# Reading a Nanobody Interface on a Dps-Family Protein

The target is a DNA-binding ferritin-like protein of the Dps family, from *Actinoplanes xinjiangensis*. Proteins of this family are known for shielding bacterial DNA from oxidative damage.

Target sequence: MGIRDIIEGKKQWRAHVARVKALPPDYRIVYQEMQKYLFKVGPTDLYDGRLLTGIVDFFEEGAAAGKNVLELIGSDVASFCDGLIKDSPTHRL

The binder is a nanobody, a single antibody domain that makes contact mainly through three loops, CDR1, CDR2 and CDR3.

Starting design: QVQLQESGGGLVQAGGSLRLSCAASGRGFRIYNMGWFRQAPGKEREFVAAVNMNSGITYNADSVKGRFTISRDNAKNTVSLQMNSLKPEDTAVYYCAAIALNLDTYRLRLYWGQGTQVTVSS

A model of the two together, with the target as the first chain:
Amino acid sequence: MGIRDIIEGKKQWRAHVARVKALPPDYRIVYQEMQKYLFKVGPTDLYDGRLLTGIVDFFEEGAAAGKNVLELIGSDVASFCDGLIKDSPTHRL
Amino acid sequence: QVQLQESGGGLVQAGGSLRLSCAASGRGFRIYNMGWFRQAPGKEREFVAAVNMNSGITYNADSVKGRFTISRDNAKNTVSLQMNSLKPEDTAVYYCAAIALNLDTYRLRLYWGQGTQVTVSS
């Protein structure tokens, strides 16, 4: 693992955090609760970032469409996350 | 890709009932939530009701509570909206909506149907 790989990982995470901070407040709060839950109970492949970036992609689309975040996923954030956890891809690399 | 097909719209007098149905089709996806939005002329599309397809938990807009009931058939990826005690204010195009995950790309998206007209006359 080279210095370039370490720097790239930090840049990718900072870019992800910036996208989250740019979400409307209602979306950002719900995302933060989802991330907290997923880190606590989520799959080992959460670390490659596809699940988390997928959620941000979805939230950006919902916000751009003017939809309330709870209308999309409901107020039971953990119930929605449980579905995502069950469908997480297996990582073998 | 997910495709949504609505049915059951039409013309009804105030106080009447209609039942809307929506079926999701396509391969390689998992549906998490399904529901309904509506859009009256000159207005923005507004939330009506939805259900978590896995847990069965439902949620409704305040304007339709007690009158509209959403139900699901998870095995068929289908939802229905029973609309009772209809009012002229319920007149709108009703759109089925689904939140689905593409199992190959792991991309979560909101999908829309083409809409079905509901008209409630005085």

Residues are numbered sequentially along each chain as shown, not by an antibody scheme. Every structure here is a model, and every effect on binding is a computed interface score, not a laboratory measurement.

## How the starting design sits

In the model, all three loops rest on a surface built from target helices and the turns between them. CDR3 supplies the greasy center: binder Ile99 lies against target Phe58, Leu72 and Phe80, and binder Leu108 against Phe58, Phe80 and Leu84. From CDR1, Asn33 hydrogen-bonds to the backbone of target Leu72, while Tyr32 covers Phe80, Gly83, Leu84 and Asp87. CDR2 adds Asn52, hydrogen-bonded to target Ser79, and Tyr59, which lies along Glu71 and Gly74. This design is the first current lead.

## CDR3 against the Arg50 and Leu84 surface

The first variant carries the edit Tyr106 to Met, and its modelled interface scores about level with the lead. Tyr106, in CDR3, touches target Arg50, Leu51, Asp87, Ser88 and Pro89 and hydrogen-bonds to the backbone of Leu84. Met106 keeps only Pro89, and binder Tyr32 also loses its hydrogen bond to the backbone of Gly83. The contacts alone don't explain why so much can go at so little cost. The lead keeps Tyr106.

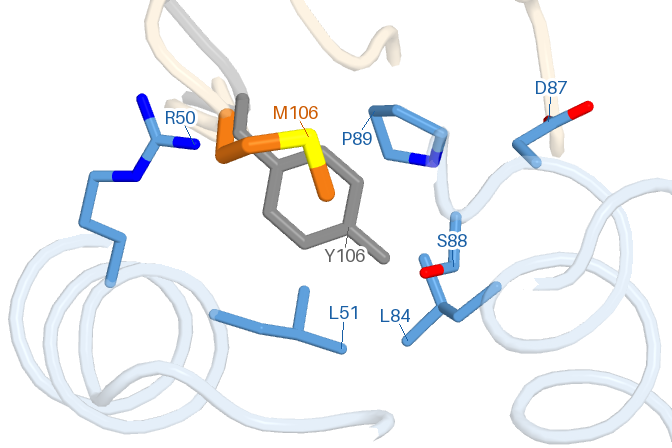
Tyr106 to Met, with the old side chain in gray, the new one in orange and target residues, including Arg50, Leu84 and Pro89, in blue. Each close-up shows one of several predicted models, with close polar atoms joined by dashes; the discussion ignores those that don't recur across predictions.

Next comes Leu108 to Phe, which is far inferior by the score. Leu108 sits in CDR3 among target Phe58, Phe80 and Leu84, and with Phe in its place the model no longer settles on a reliable arrangement. A plausible reason is size: the space that holds leucine may not admit an aromatic ring. Leu108 stays.

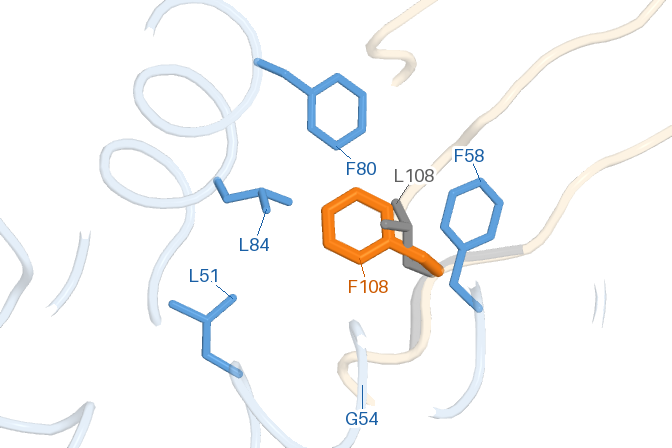
Leu108 to Phe, laid onto the earlier design's pose, near target Phe58, Phe80 and Leu84.

With Leu101 to Arg, the modelled interface improves. Leu101, also in CDR3, makes only a marginal contact with target Asp87. Arg101 lies against Leu84 and hydrogen-bonds to its backbone, although Tyr32 loses its bond to the backbone of Gly83 and Tyr106 its contact with Ser88. Arginine probably helps because it is long and polar, able to bond where leucine cannot. Arg101 is carried forward in the new current lead.

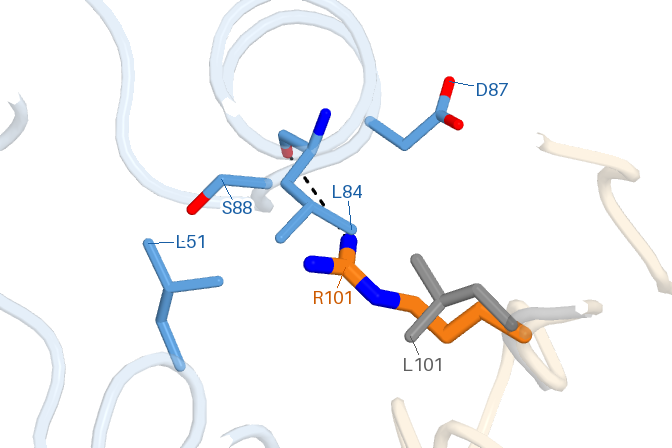
Leu101 to Arg, with target Leu51, Leu84, Asp87 and Ser88.

## CDR2 and CDR1 around Ser79 and Phe80

Asn52 to Thr makes the modelled interface deteriorate sharply. Asn52, in CDR2, hydrogen-bonds to target Ser79; the threonine version gives no dependable placement on the target. Threonine can also hydrogen-bond, so the likelier problem is its shorter side chain. Asn52 remains in the lead.

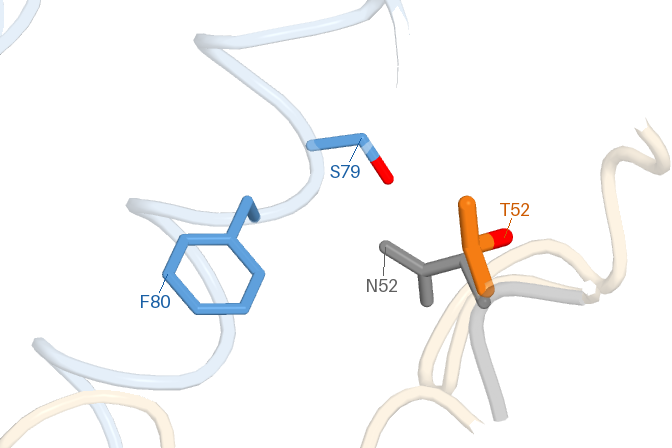
Asn52 to Thr, laid onto the earlier design's pose, near target Ser79 and Phe80.

In CDR1, the edit Tyr32 to Trp leaves the modelled interaction much weaker. Tyr32 touches target Phe80, Gly83, Leu84 and Asp87 and hydrogen-bonds to Asp87. Trp32 keeps Phe80, Gly83 and Asp87 but loses Leu84 and the hydrogen bond. Contacts shift elsewhere too: binder Phe37 moves from Lys67 to Asn68 and Leu72, Ala50 gains Leu72, Asn54 loses its hydrogen bond to Lys86, and Tyr59 leaves Glu71. Tryptophan's bulk may be what disturbs the fit. The edit is dropped.

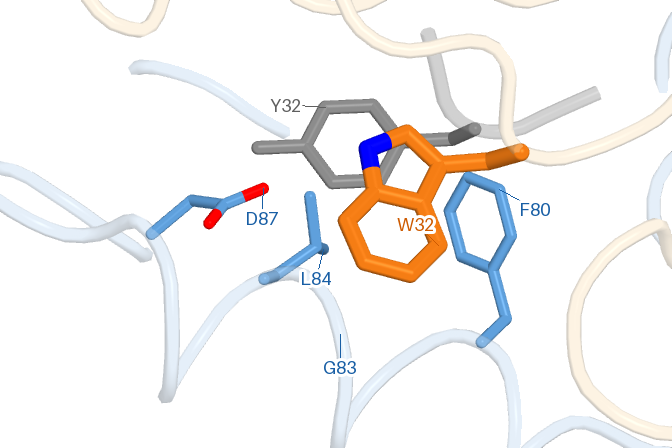
Tyr32 to Trp, with target Phe80, Gly83, Leu84 and Asp87.

## The greasy center and the Leu72 to Gly74 turn

Ile99 to Trp is far inferior by the score. Ile99, in CDR3, nestles against target Phe58, Leu72 and Phe80, and the tryptophan variant yields no trustworthy pose. The simplest inference is that the new side chain is too large for this spot. Ile99 is retained.

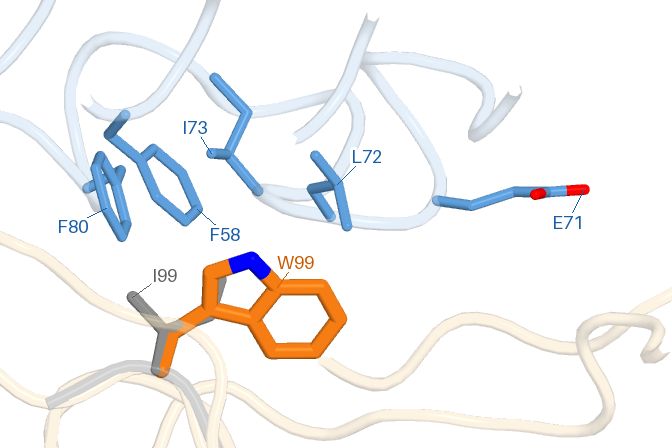
Ile99 to Trp, laid onto the earlier design's pose, near target Phe58, Leu72 and Phe80.

The edit Ser55 to Gly also brings a severe predicted loss. Ser55, in CDR2, hydrogen-bonds to target Ser79. Glycine has no side chain to make that bond, and the model loses confidence in how the binder docks. The missing hydroxyl may contribute, but one lost bond seems a thin explanation for so large a drop. Ser55 stays in the lead.

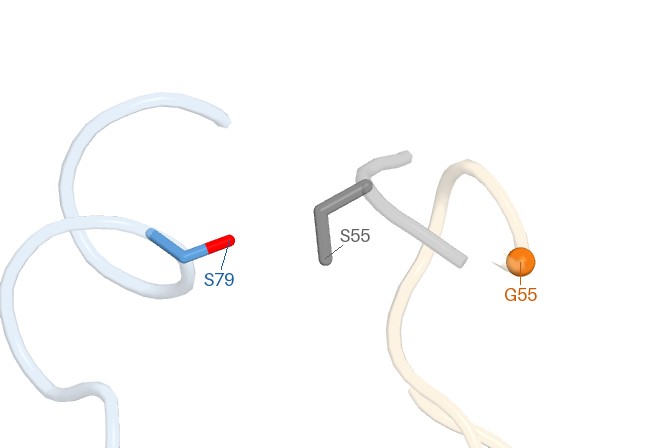
Ser55 to Gly, laid onto the earlier design's pose, near target Ser79.

Tyr59 to Phe, again in CDR2, leaves the score essentially where it was. Tyr59 lies on target Glu71 and Gly74 and hydrogen-bonds to the backbones of Leu72 and Gly74. Phe59 rests on Leu70 and Ser75 instead, without those bonds. Asn52 and Ser55 lose their hydrogen bonds to Ser79, and Asn54 loses its bond to Lys86. The retained aromatic ring may compensate, but the contacts don't settle it. The lead still carries Tyr59.

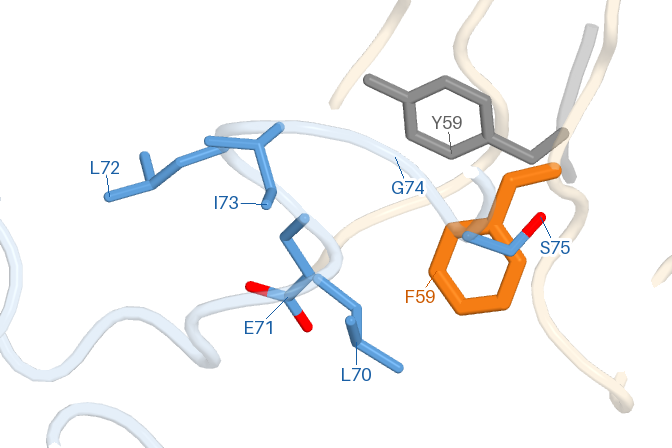
Tyr59 to Phe, with target residues from Leu70 to Ser75.

## Back along the loops: CDR3 and CDR1

Tyr106 to Phe is another near tie. In the current lead, Tyr106 touches target Arg50 and Pro89, and Phe106 does the same. Binder Tyr32 loses Phe80, and Leu103 loses Asp87. The tyrosine hydroxyl has no listed hydrogen bond in this lead, which fits with its removal mattering little. The edit is not adopted.

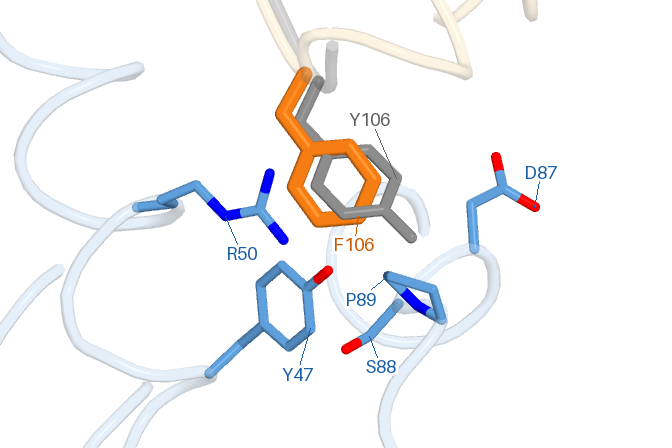
Tyr106 to Phe, with nearby target residues including Arg50, Asp87 and Pro89.

Tyr32 to Ile makes the modelled interaction far stronger. Ile32 keeps target Phe80, Gly83 and Leu84 but gives up Asp87, including the hydrogen bond. Around it, binder Arg30 moves from Asp87 to Lys86, where it also hydrogen-bonds to the backbone. Asn52 now bonds to the backbone of Ser79 rather than its side chain, and Asn54 loses its bond to Lys86. A compact, greasy side chain probably suits Phe80 and Leu84 better than a large ring does. Ile32 joins Arg101 in the new current lead.

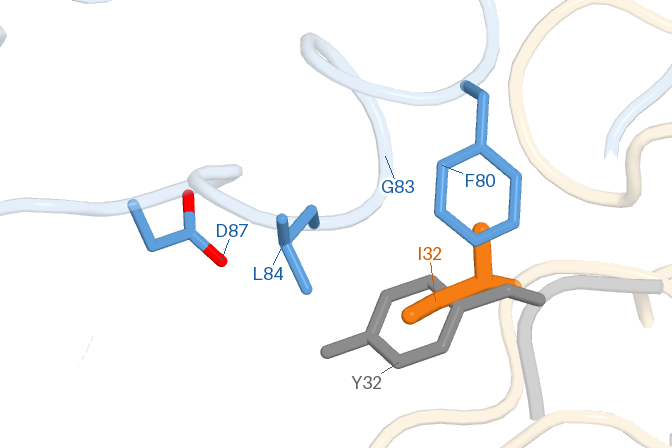
Tyr32 to Ile, with target Phe80, Gly83, Leu84 and Asp87.

In this lead, Tyr106 hydrogen-bonds to target Asp45 and lies against Asp45 and Arg50. The edit Tyr106 to Trp produces no real change in the score. Trp106 keeps those contacts and adds Leu51, Leu84 and Ile85, while binder Arg101 loses its salt bridge with Asp45. The extra packing and the lost charge pairing may roughly cancel. Tyr106 remains.

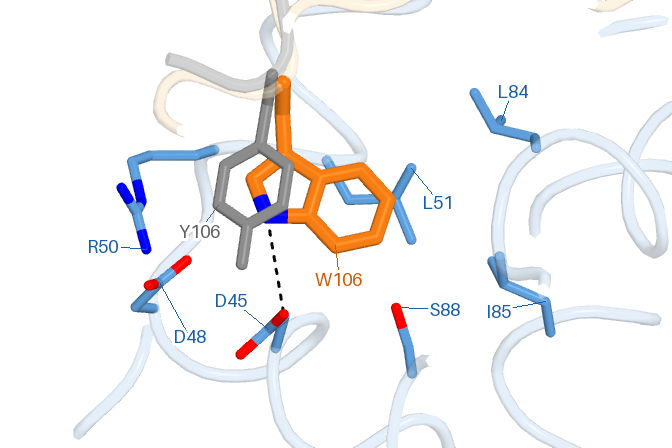
Tyr106 to Trp, with target residues including Asp45, Arg50, Leu84 and Ile85.

For Ile99 to Tyr, the modelled interface deteriorates greatly. Tyr99 keeps target Phe58 and Leu72 and gains a hydrogen bond to the backbone of Glu71, but loses Phe80. As with tryptophan here, the likely fault is a side chain too big for the site, and the new bond does not make up for it. Ile99 stays.

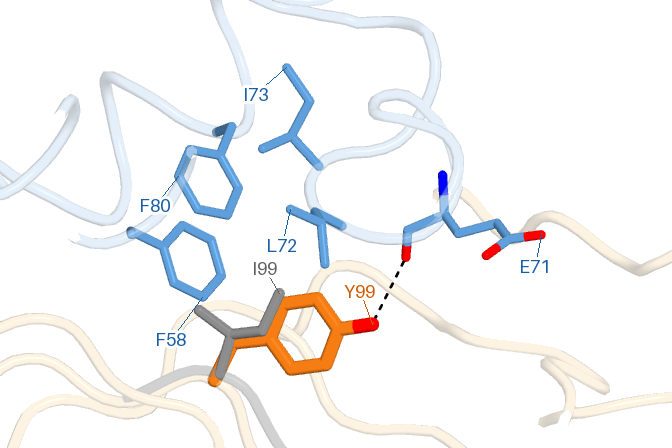
Ile99 to Tyr, with target Phe58, Glu71, Leu72 and Phe80.

Ile32 to Val holds level with the lead. Val32 touches the same target residues, Phe80, Gly83 and Leu84, and the only listed loss is Asn52's contact with Ser79. The two side chains are similar enough in size and greasiness to explain the tie. Ile32 is kept.

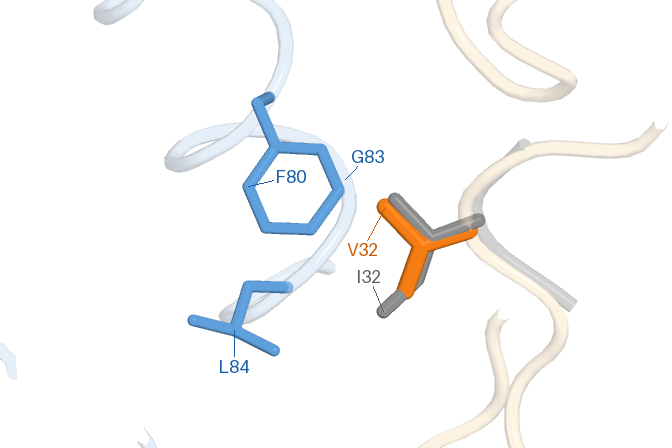
Ile32 to Val, with target Phe80, Gly83 and Leu84.

## CDR2 again, then the edges of CDR3 and CDR1

Tyr59 to Val is inferior by the score, a plain loss rather than a collapse. In this lead, Tyr59 hydrogen-bonds to the backbones of target Glu71, Leu72 and Gly74 and lies against Glu71, Ile73 and Gly74. Val59 only grazes Gly74 and Ser75, and Asn54 loses Gly83. Valine is probably too small to cover this stretch. Tyr59 stays.

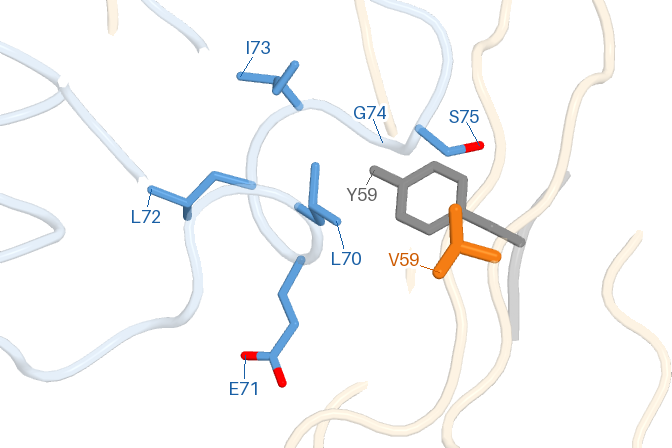
Tyr59 to Val, with target residues from Leu70 to Ser75.

Asp104 to Trp, in CDR3, changes next to nothing in the prediction. Residue 104 reaches target Arg50 through its own backbone, and that hydrogen bond survives the edit. The side chain has no listed contact before or after, which probably explains the tie. Asp104 remains.

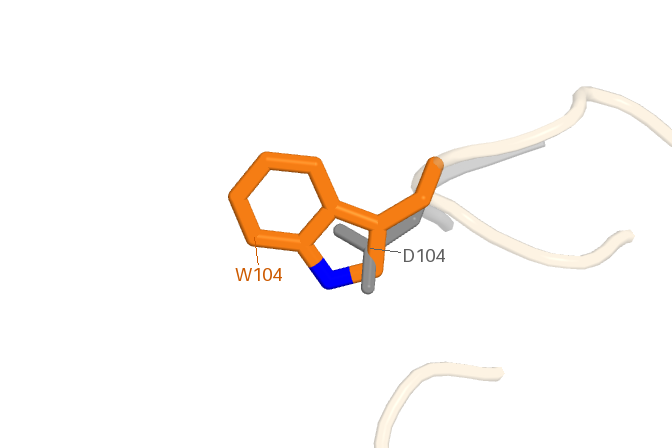
Asp104 to Trp, with no target residue close enough to be drawn.

Asn33 to Asp, in CDR1, is far inferior by the score. Asn33 hydrogen-bonds to the backbone of target Leu72 and touches Phe80; with aspartate, the predicted docking becomes unreliable. The two side chains are close in size, so the added negative charge is the likely culprit. The lead is unchanged.

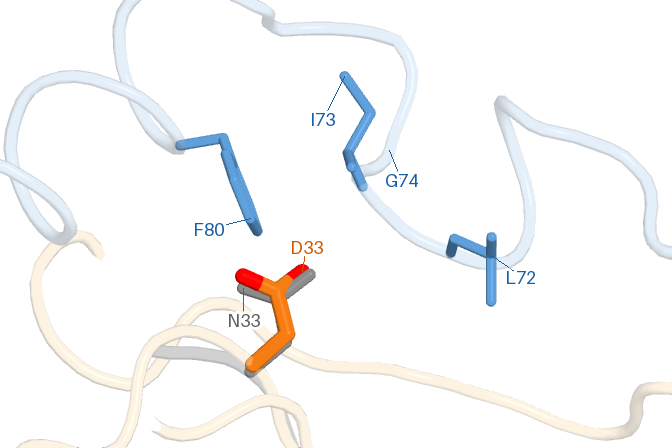
Asn33 to Asp, laid onto the earlier design's pose, near target Leu72, Ile73, Gly74 and Phe80.

## The final design

The best design overall carries two edits, Leu101 to Arg and Tyr32 to Ile, and is predicted to be far superior to the starting design.

Final design: QVQLQESGGGLVQAGGSLRLSCAASGRGFRIINMGWFRQAPGKEREFVAAVNMNSGITYNADSVKGRFTISRDNAKNTVSLQMNSLKPEDTAVYYCAAIARNLDTYRLRLYWGQGTQVTVSS

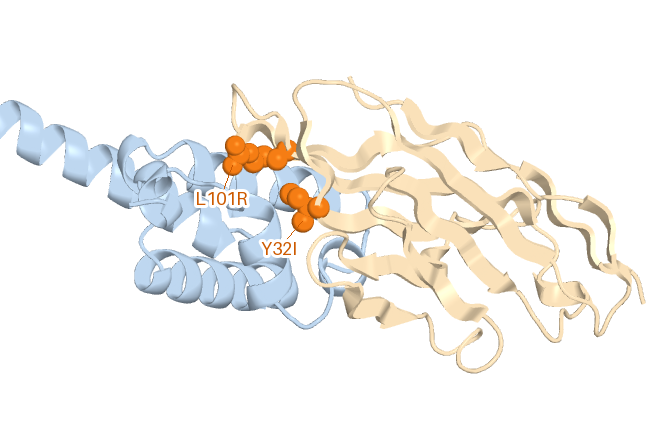
The whole final complex, target in pale blue and binder in pale orange, with the side chains that differ from the start, Ile32 and Arg101, as orange spheres.

## What this target wants from a binder

The predictions favor a compact, greasy center. Facing target Phe58, Leu72, Phe80 and Leu84, positions 99 and 108 do best with isoleucine and leucine, and every aromatic replacement tried there scores far worse. Position 32 follows a similar pattern: isoleucine and valine score alike, tyrosine well below them and tryptophan lower than tyrosine.

Around that center, the predictions favor precise polar side chains. Asn33, beside Leu72, should stay neutral, and Asn52, beside Ser79, should not be shortened to threonine. Ser55 also looks worth keeping, though its hydrogen bond to Ser79 may not be the whole reason, since the Tyr59 to Phe variant loses that bond and still ties. Position 59 favors an aromatic ring along the Leu70 to Ser75 stretch, with or without the hydroxyl, over a small valine.

At position 101, arginine is favored over leucine near Leu84 and Asp45, though no other residue was tried there. Positions 106 and 104 look forgiving: methionine, phenylalanine and tryptophan all match tyrosine at 106, and tryptophan matches aspartate at 104. What to avoid, then, is bulk in the center, a negative charge at position 33, and trimming the CDR2 side chains that face Ser79 and the Leu72 turn.